# Mutating a minibinder against a Flavobacteriaceae protein

The surface covered by this binder was made largely of loops, with a few strand residues and a stretch of helix. It offered exposed aromatic rings, a cluster of acidic side chains and a run of leucines and isoleucines. It belonged to a carboxypeptidase-like regulatory domain-containing protein from Flavobacteriaceae, and the binder was a helical miniprotein of 73 residues.

Target sequence: MKKLTLIFSLLFTGLLFSQQQGSVVGTILDKEMNNEPLLFANVQLKNTSKSIQTNFHGNFEIHDIKAGDYTLVVSYLGYETLEIPISIEEKKTTQVLSELESKKISLEDIASLQRSSEKDVDITATVDQSSRK

Starting binder sequence: SLSEDQTTRIFHEAAREARRIVRRIAEEAKGAAIAAGDPPPDVYDSAPYRDKHKKLFIRLTLELYAERAREAQ

A model of the two together, with the target as the first chain:
């Protein structure tokens, strides 16, 4: 009797918890390239550990989100970061369609890419980065 | 050296090319799996290609920039 009651309680609790959650799905487009789907865009639910990249169709899905108000942060290297306020409702899927705008790329951005390509890190360059404070 | 507009065009040109190459690789992997009688990978799942795309993008950007900067001499 106790084990059967415990099993029912666990199953029932799991059902209730699931009904307090919603999802967001959407598509990110590349405004620079005639609104074609933007794959590999990072989509993070701000101030949470939930993040994903857009797939080859520019689509993303984030599930199991406790109902509430959130901000999606959409980023991609070389594009302006976009913040999208959303509301998540229990047992509902919020839909998002947005486009990222490219940003102007400077010589410093190119220099930053050279450093990230794992070329030798000059001790002087490393100290310069550390001493910028 | 190149202007910011030229640099911006190179950057996005490289990004588009890196995406195109990785998409082609993913489609080829699907085709190979089908031909072998294996379960095909989910070609819409980009996660396995994230690092390859990033490395290709960086490499292509730097190569294109160096090439175009030499031509501007």
């Amino acid at each position: 009797m106790k084990k059967l009651t415990l099993i029912f309680s666990l199953l029932f609790t799991g059902l209730l918890f699931s009904q307090q959650q919603g999802s967001v799905v959407g598509t990110i487009l590349d405004k620079e390239m005639n609104n074609e789907p933007l794959l590999f865009a990072n989509v993070q639910l701000k101030n949470t550990s939930k993040s994903i990249q857009t797939n080859f169709h520019g689509n993303f899905e984030i599930h199991d989100i406790k109902a509430g108000d959130y901000t999606l942060v959409v980023s991609y290297l070389g594009y302006e970061t976009l913040e999208i306020p959303i509301s998540i409702e229990e047992k509902k899927t919020t839909q998002v369609l947005s486009e990222l705008e490219s940003k102007k790329i400077s010589l410093e951005d190119i220099a930053s890419l050279q450093r990230s390509s794992e070329k030798d890190v000059d001790i002087t360059a490393t100290v310069d980065q550390s001493s910028r404070k | 050296s190149l202007s910011e507009d030229q640099t911006t065009r190179i950057f996005h040109e490289a990004a588009r090319e890196a995406r195109r190459i990785v998409r082609r690789i993913a489609e080829e992997a699907k085709g190979a799996a089908i031909a072998a009688g294996d379960p095909p990978p989910d070609v819409y799942d980009s996660a396995p290609y994230r690092d390859k795309h990033k490395k290709l993008f960086i490499r292509l950007t730097l190569e294109l920039y160096a090439e175009r900067a030499r031509e501007a001499q």

At the start, the binder's first helix ran from target I105 and I110, past the acidic D30 and E36, to target F56. Its third helix lay against target F40, Y76 and L77 and continued along the target helix around L113.

All structures and binding outcomes here were computed, not measured. Each step mutated the template, meaning the best design so far, and was compared with it.

Step 1. The binder received E to L at position 4, R to K at position 23 and Y to V at position 44. By the model, it was about as likely to bind as the template, which stayed in place. Early in the first helix, L4 settled against target K104 and S106, which the glutamate had only grazed. K23 still touched target F56 but lost arginine's hydrogen bond to its backbone, and V44, in the second helix, gave up tyrosine's contact with target H57. Gains and losses may have cancelled.

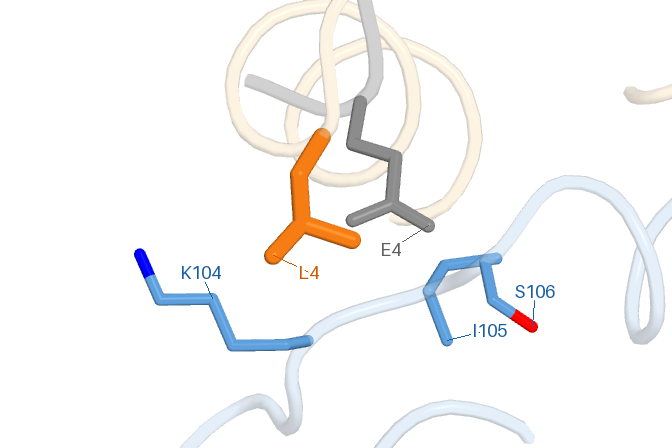
E to L at position 4, with the old side chain in gray, the new one in orange and target K104, I105 and S106 in blue. These views use one predicted model apiece and draw its polar contacts as dashes; the text goes by what most predictions agree on, which may be fewer bonds.

Step 2. H to E at position 12 was paired with H to F at position 53. This variant was expected to be a far weaker binder and was dropped. In the template, H12 hydrogen bonded to the backbone of target G78 and lay against Y79 and S102, while H53, in the third helix, touched target F40 and hydrogen bonded to Y76. The variant could not be placed reliably on the target, so its contacts offered no way to divide the blame.

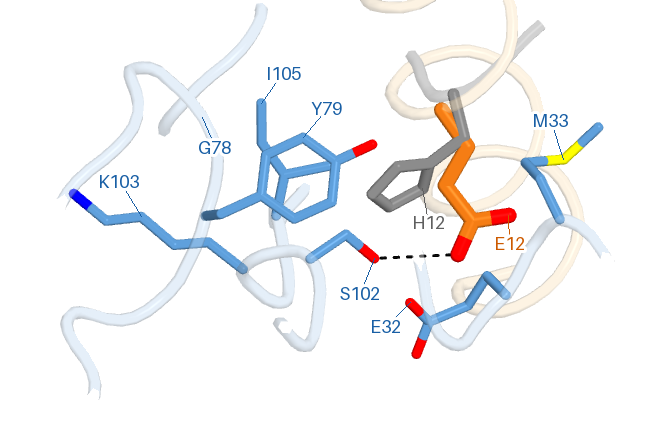
H to E at position 12, near target G78, Y79 and S102.

Step 3. The mutations were F to D at position 11, S to D at position 46 and F to L at position 57. The model found binding less likely, and the template was kept. F11 had nestled among target L77, I105 and L113, loop residue S46 had hydrogen bonded to the backbone of target T54, and F57 had touched target L77. No dependable pose emerged for the variant. Putting a charge into the greasy surroundings of position 11 was plausibly costly, though that mutation was not isolated.

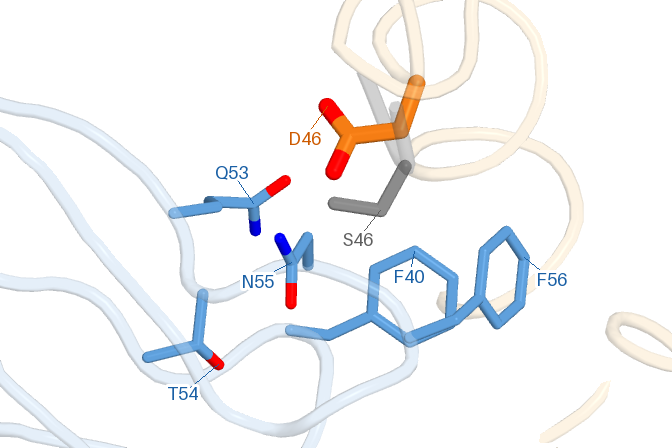
S to D at position 46, overlaid on the earlier design's pose, with target F40, T54, N55 and F56.

Step 4. T to S at position 8 left the expected binding strength about the same and was not adopted. Serine kept the hydrogen bond to the backbone of target I105 but no longer leaned on K104, and binder R19 lost its salt bridge to target E36. Threonine's extra methyl group apparently mattered little.

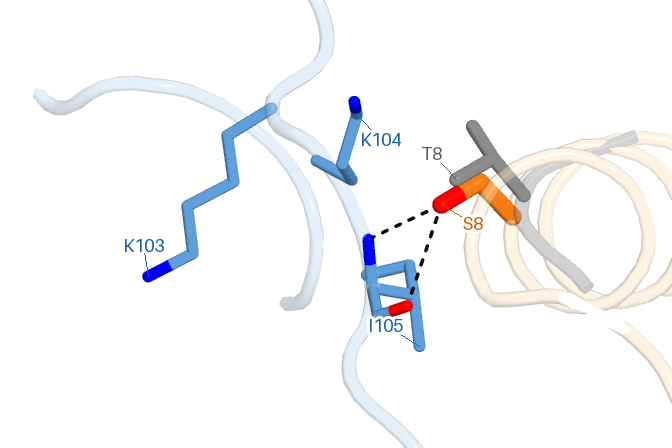
T to S at position 8, beside target K103, K104 and I105.

Step 5. In the third helix, I to N at position 58 came with Y to D at position 65. Binding was about equally likely, by the model, so the template stood. N58 kept isoleucine's contacts with target L113 and S117 and added a hydrogen bond to the L113 backbone. D65 lost tyrosine's hold on target L107 and I110. Either the new bond offset that loss or neither counted for much.

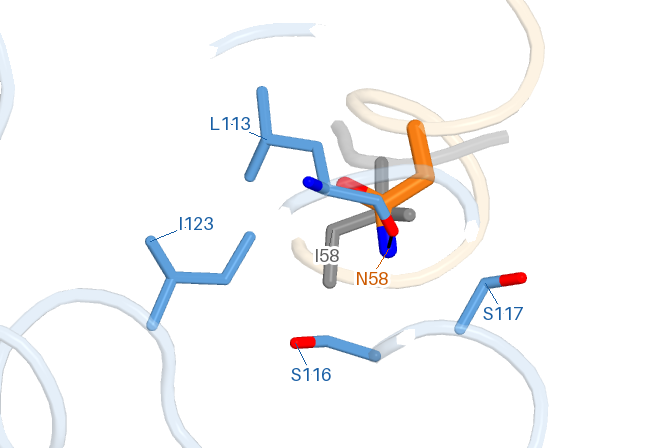
I to N at position 58, with target L113, S116 and S117.

Step 6. With V to A at position 43, the design was expected to bind about as strongly as before, and it was set aside. This second-helix valine had only brushed target F56, and alanine made no lasting contact, which suggested a peripheral position.

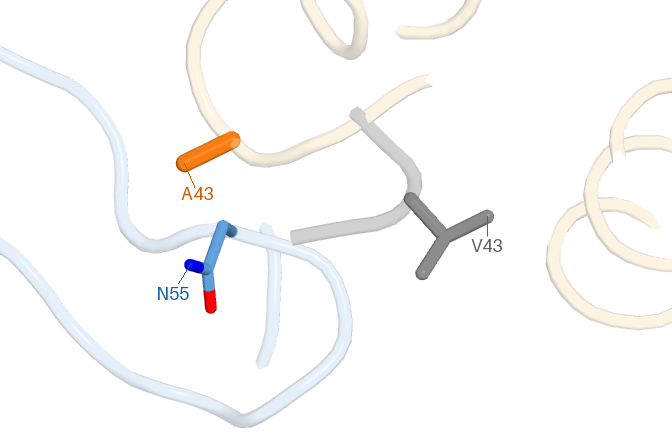
V to A at position 43 near target N55, with the old binder overlaid on the new pose.

Step 7. R to F at position 23 gave what was expected to be a far stronger binder, and it became the template. Arginine had rested on target F56 and hydrogen bonded to its backbone, whereas phenylalanine lay against both F56 and H57 of that loop. The binder shifted, bringing F11 onto target I110 and R50 onto target F40, while T7 and T8 lost some packing. A ring probably suited this aromatic loop better than a flexible, charged chain, although the new seating may also have contributed.

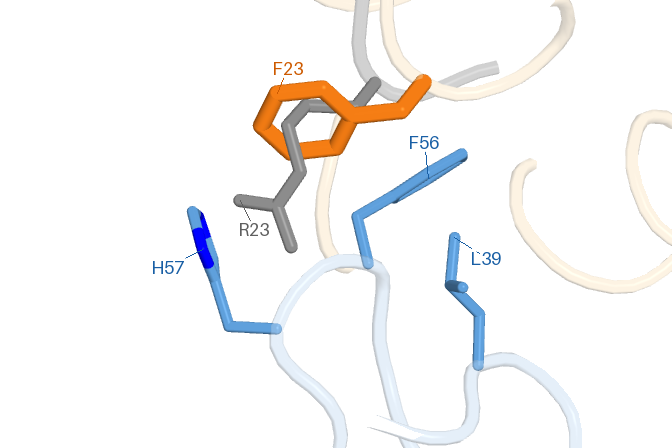
R to F at position 23 with target L39, F56 and H57, the old binder overlaid on the new pose.

Step 8. Next came I to D at position 25, R to F at position 50 and F to E at position 57. The result was much less likely to bind, by the model, and was discarded. Position 25 had no stable target contact in either form. F50 stayed on target F40 but lacked arginine's hydrogen bond to the Q53 backbone, and E57 exchanged packing against target F40 and Y76 for a hydrogen bond to Y76. The pose moved, and binder F23 left target H57. Lost aromatic packing was one possible cause among several.

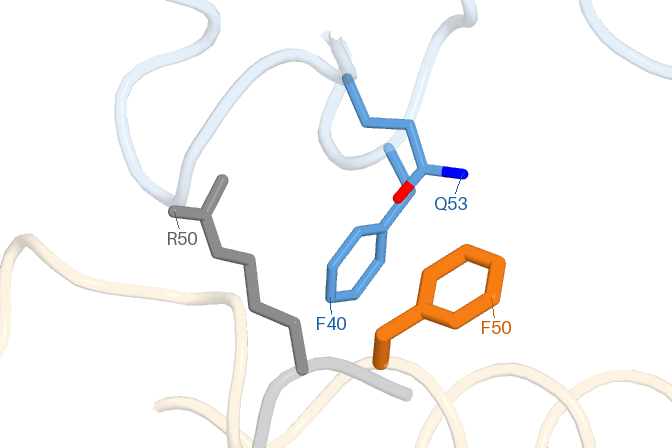
R to F at position 50 with target F40 and Q53, the old binder overlaid on the new pose.

Step 9. F to M at position 57 was tried alone. A far weaker binder was expected, so phenylalanine stayed. Methionine touched target L77 instead of F40 and Y76, and as the binder shifted, F23 came off target H57 and R50 off target F40. Being hydrophobic was apparently not enough here: the flat, rigid ring may have helped seat the binder.

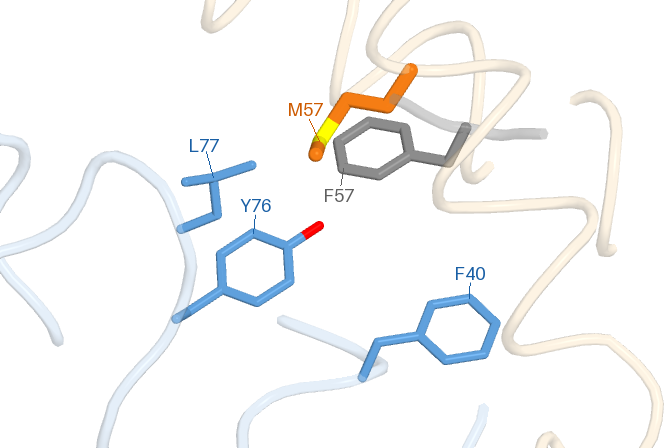
F to M at position 57, among target F40, Y76 and L77.

Step 10. T to I at position 7 made binding much less likely, by the model, and the template was unchanged. Isoleucine pressed against target I105, L107 and I110, which threonine had hardly reached, so the local contacts did not explain the result. However, the pose moved, separating binder F11 from target I110, binder F23 from target H57 and binder R50 from target F40. In this template, a local gain may have come at the expense of the wider fit.

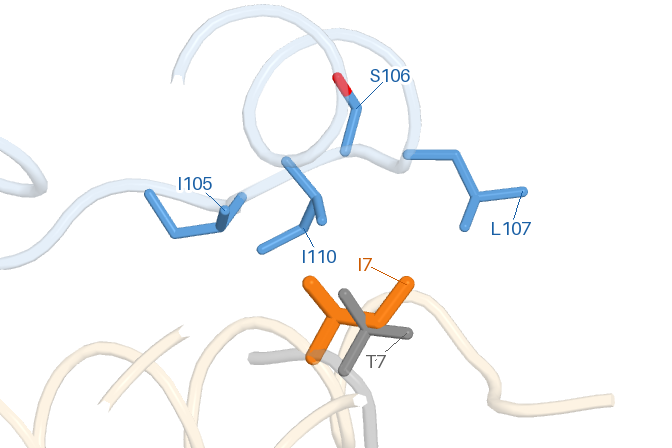
T to I at position 7, facing target I105, L107 and I110.

Step 11. The first helix took A to L at position 15 and E to T at position 28. This design was expected to be a stronger binder, and both mutations were carried forward. L15 reached target L77, where alanine had made no lasting contact, and neighboring binder R16 gained salt bridges to target D30 and E32 and a hydrogen bond to Y79. Position 28 made no stable contact before or after, so leucine filling a gap was the likelier cause, though it was not tested alone.

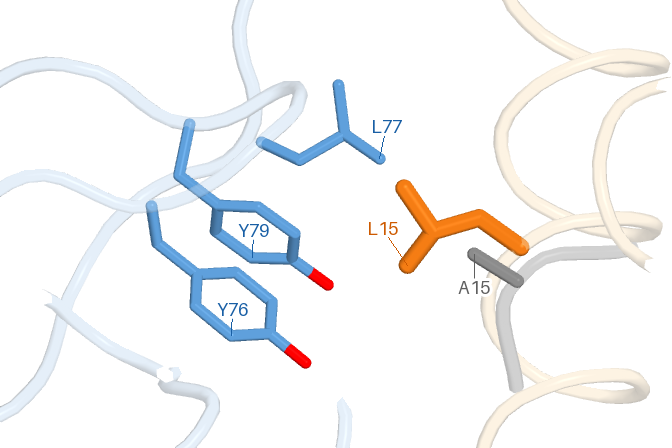
A to L at position 15, with target Y76, L77 and Y79.

Step 12. T to R at position 8 was combined with K to W at position 54. The model made this variant far less likely to bind, and it went no further. R8 lay along target K104 and I105 without threonine's hydrogen bond to the I105 backbone. W54 touched target F40, as lysine had, while binder R50 lost its own contact with that ring. The missing bond, crowding by tryptophan or both could have been responsible.

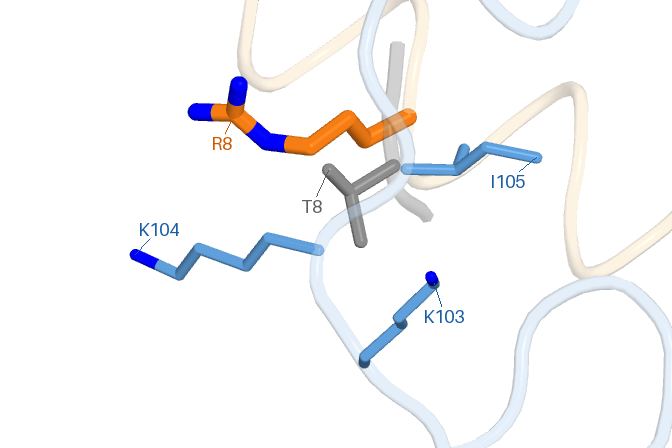
T to R at position 8, beside target K103, K104 and I105.

Step 13. After A to Y at position 26, a stronger binder was expected, and this design became the template. Tyrosine preserved alanine's contact with target F56 and added a hydrogen bond to H57, with no contact changes elsewhere. Sitting one helical turn from binder F23, it seemed to suit the same loop by offering both a ring and a polar tip.

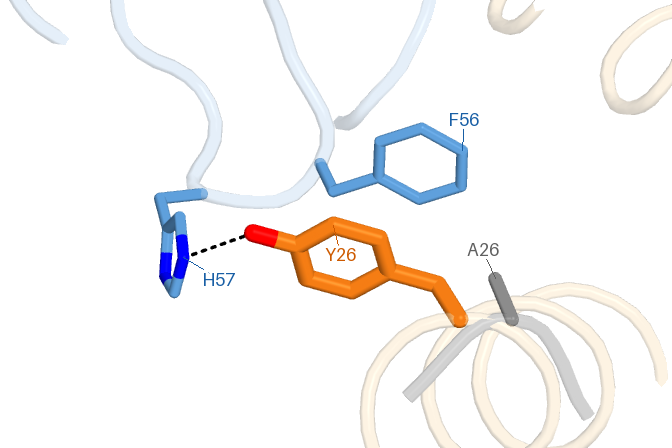
A to Y at position 26, with target F56 and H57.

Step 14. T to I at position 7 was joined by R to M at position 50 and H to M at position 53. Together they made the design less likely to bind, by the model, and it was not kept. I7 again met target I105, L107 and I110. Both methionines touched target F40, but neither retained its predecessor's contact with target F56, and M50 traded target N55 for Q53. Binder L15 also left target L77. Thinner coverage of target F56 and L77 may have outweighed the added packing.

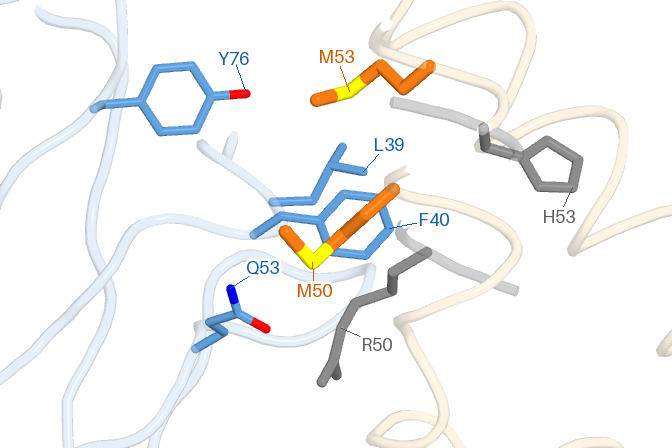
R to M at position 50 and H to M at position 53 near target F40, Q53 and Y76, the old binder overlaid on the new pose.

Step 15. The mutations were R to L at position 16 and R to M at position 20. The variant was expected to be a weaker binder, so both arginines remained. L16 still touched target M33 but could not form the salt bridges to D30 and E32 or the hydrogen bond to Y79. M20 lost the bridge to target E36, as did binder R19. This acidic patch appeared to favor positive partners over neutral, greasy ones.

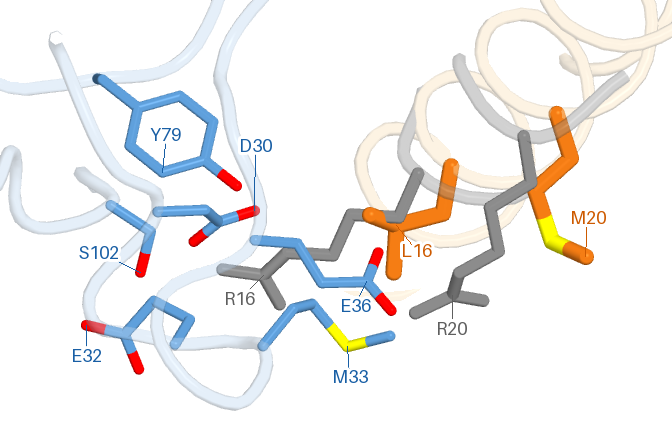
R to L at position 16 and R to M at position 20, with target D30, E32, M33, E36 and Y79.

Step 16. T to I at position 7 and F to M at position 57 were made together. Binding became far less likely, by the model, and the template held. I7 packed against target I105 and I110, while M57 kept target Y76 and L77 but lost F40. The binder shifted, and its F11 came away from target I110 and L113. As in steps 9 and 10, disturbed seating was a plausible explanation.

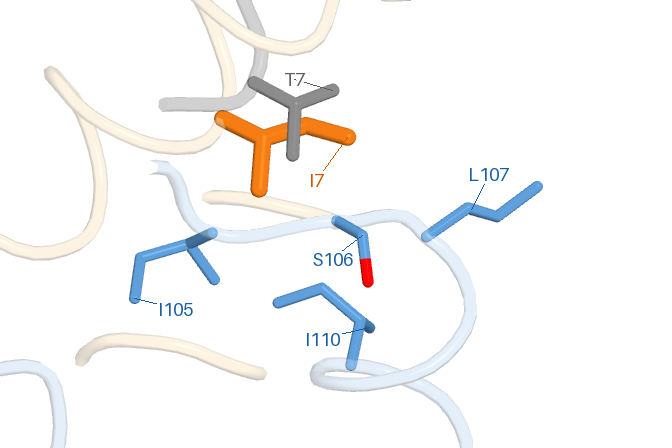
T to I at position 7, near target I105, S106, L107 and I110.

Step 17. T to I at position 7 came with V to I at position 22 and H to M at position 53. This combination was expected to be a stronger binder, and all three were adopted. I7 rested on target I105 and L107, I22 added target F56 to valine's contact with F40, and M53 touched both rings, as histidine had. Binder L15 also gained target Y79. The design differed from that of step 14 only in having I22 and retaining R50, so one or both accounted for the difference, perhaps by keeping target F56 covered. Whether I7 or M53 helped remained unresolved.

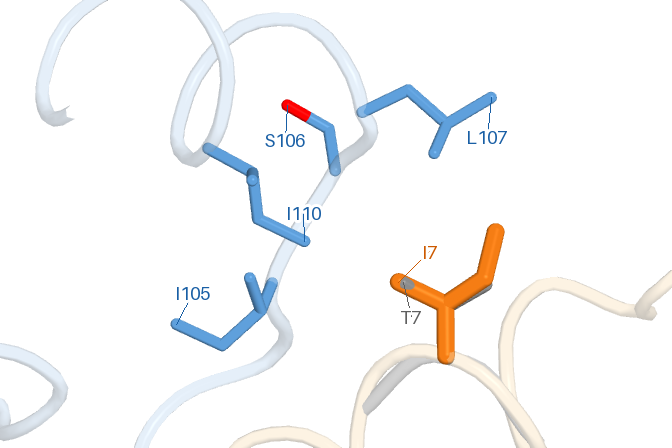
T to I at position 7, alongside target I105, L107 and I110.

The design from step 17 was the best overall. It was expected to be a far stronger binder than the starting design, and its interface was predicted with confidence. Its new residues were I7, L15, I22, F23, Y26, T28 and M53.

Final binder sequence: SLSEDQITRIFHEALREARRIIFRIYETAKGAAIAAGDPPPDVYDSAPYRDKMKKLFIRLTLELYAERAREAQ

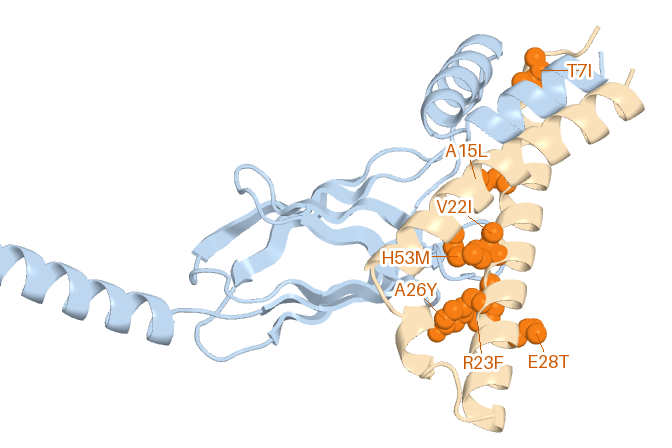
The whole final complex, with the target in pale blue, the binder in pale orange and side chains that differ from the start as orange spheres.

The predictions favored a binder that surrounded the target's exposed rings. That meant aromatic side chains at binder positions 23 and 26 against target F56 and H57, and phenylalanine at position 57 against target F40 and Y76, each supported by a single mutation. Binder I22, R50 and M53 each spanned target F40 and F56, while hydrophobic F11 and L15 covered target L77, although the evidence for these came from combined mutations. The favored polar features were arginines at positions 16, 19 and 20 facing the acidic patch, a small hydroxyl side chain at position 8 for the backbone of target I105, and histidine at position 12 for that of target G78.

The predictions went against methionine at position 57, and against variants that put acidic residues at positions 11, 12 or 57, removed the positive charges at 16 and 20, or added bulk at 8 and 54 together. Isoleucine at position 7 fared well in only one combination, a caution against adding local hydrophobic contact without checking that the rest of the binder stays seated.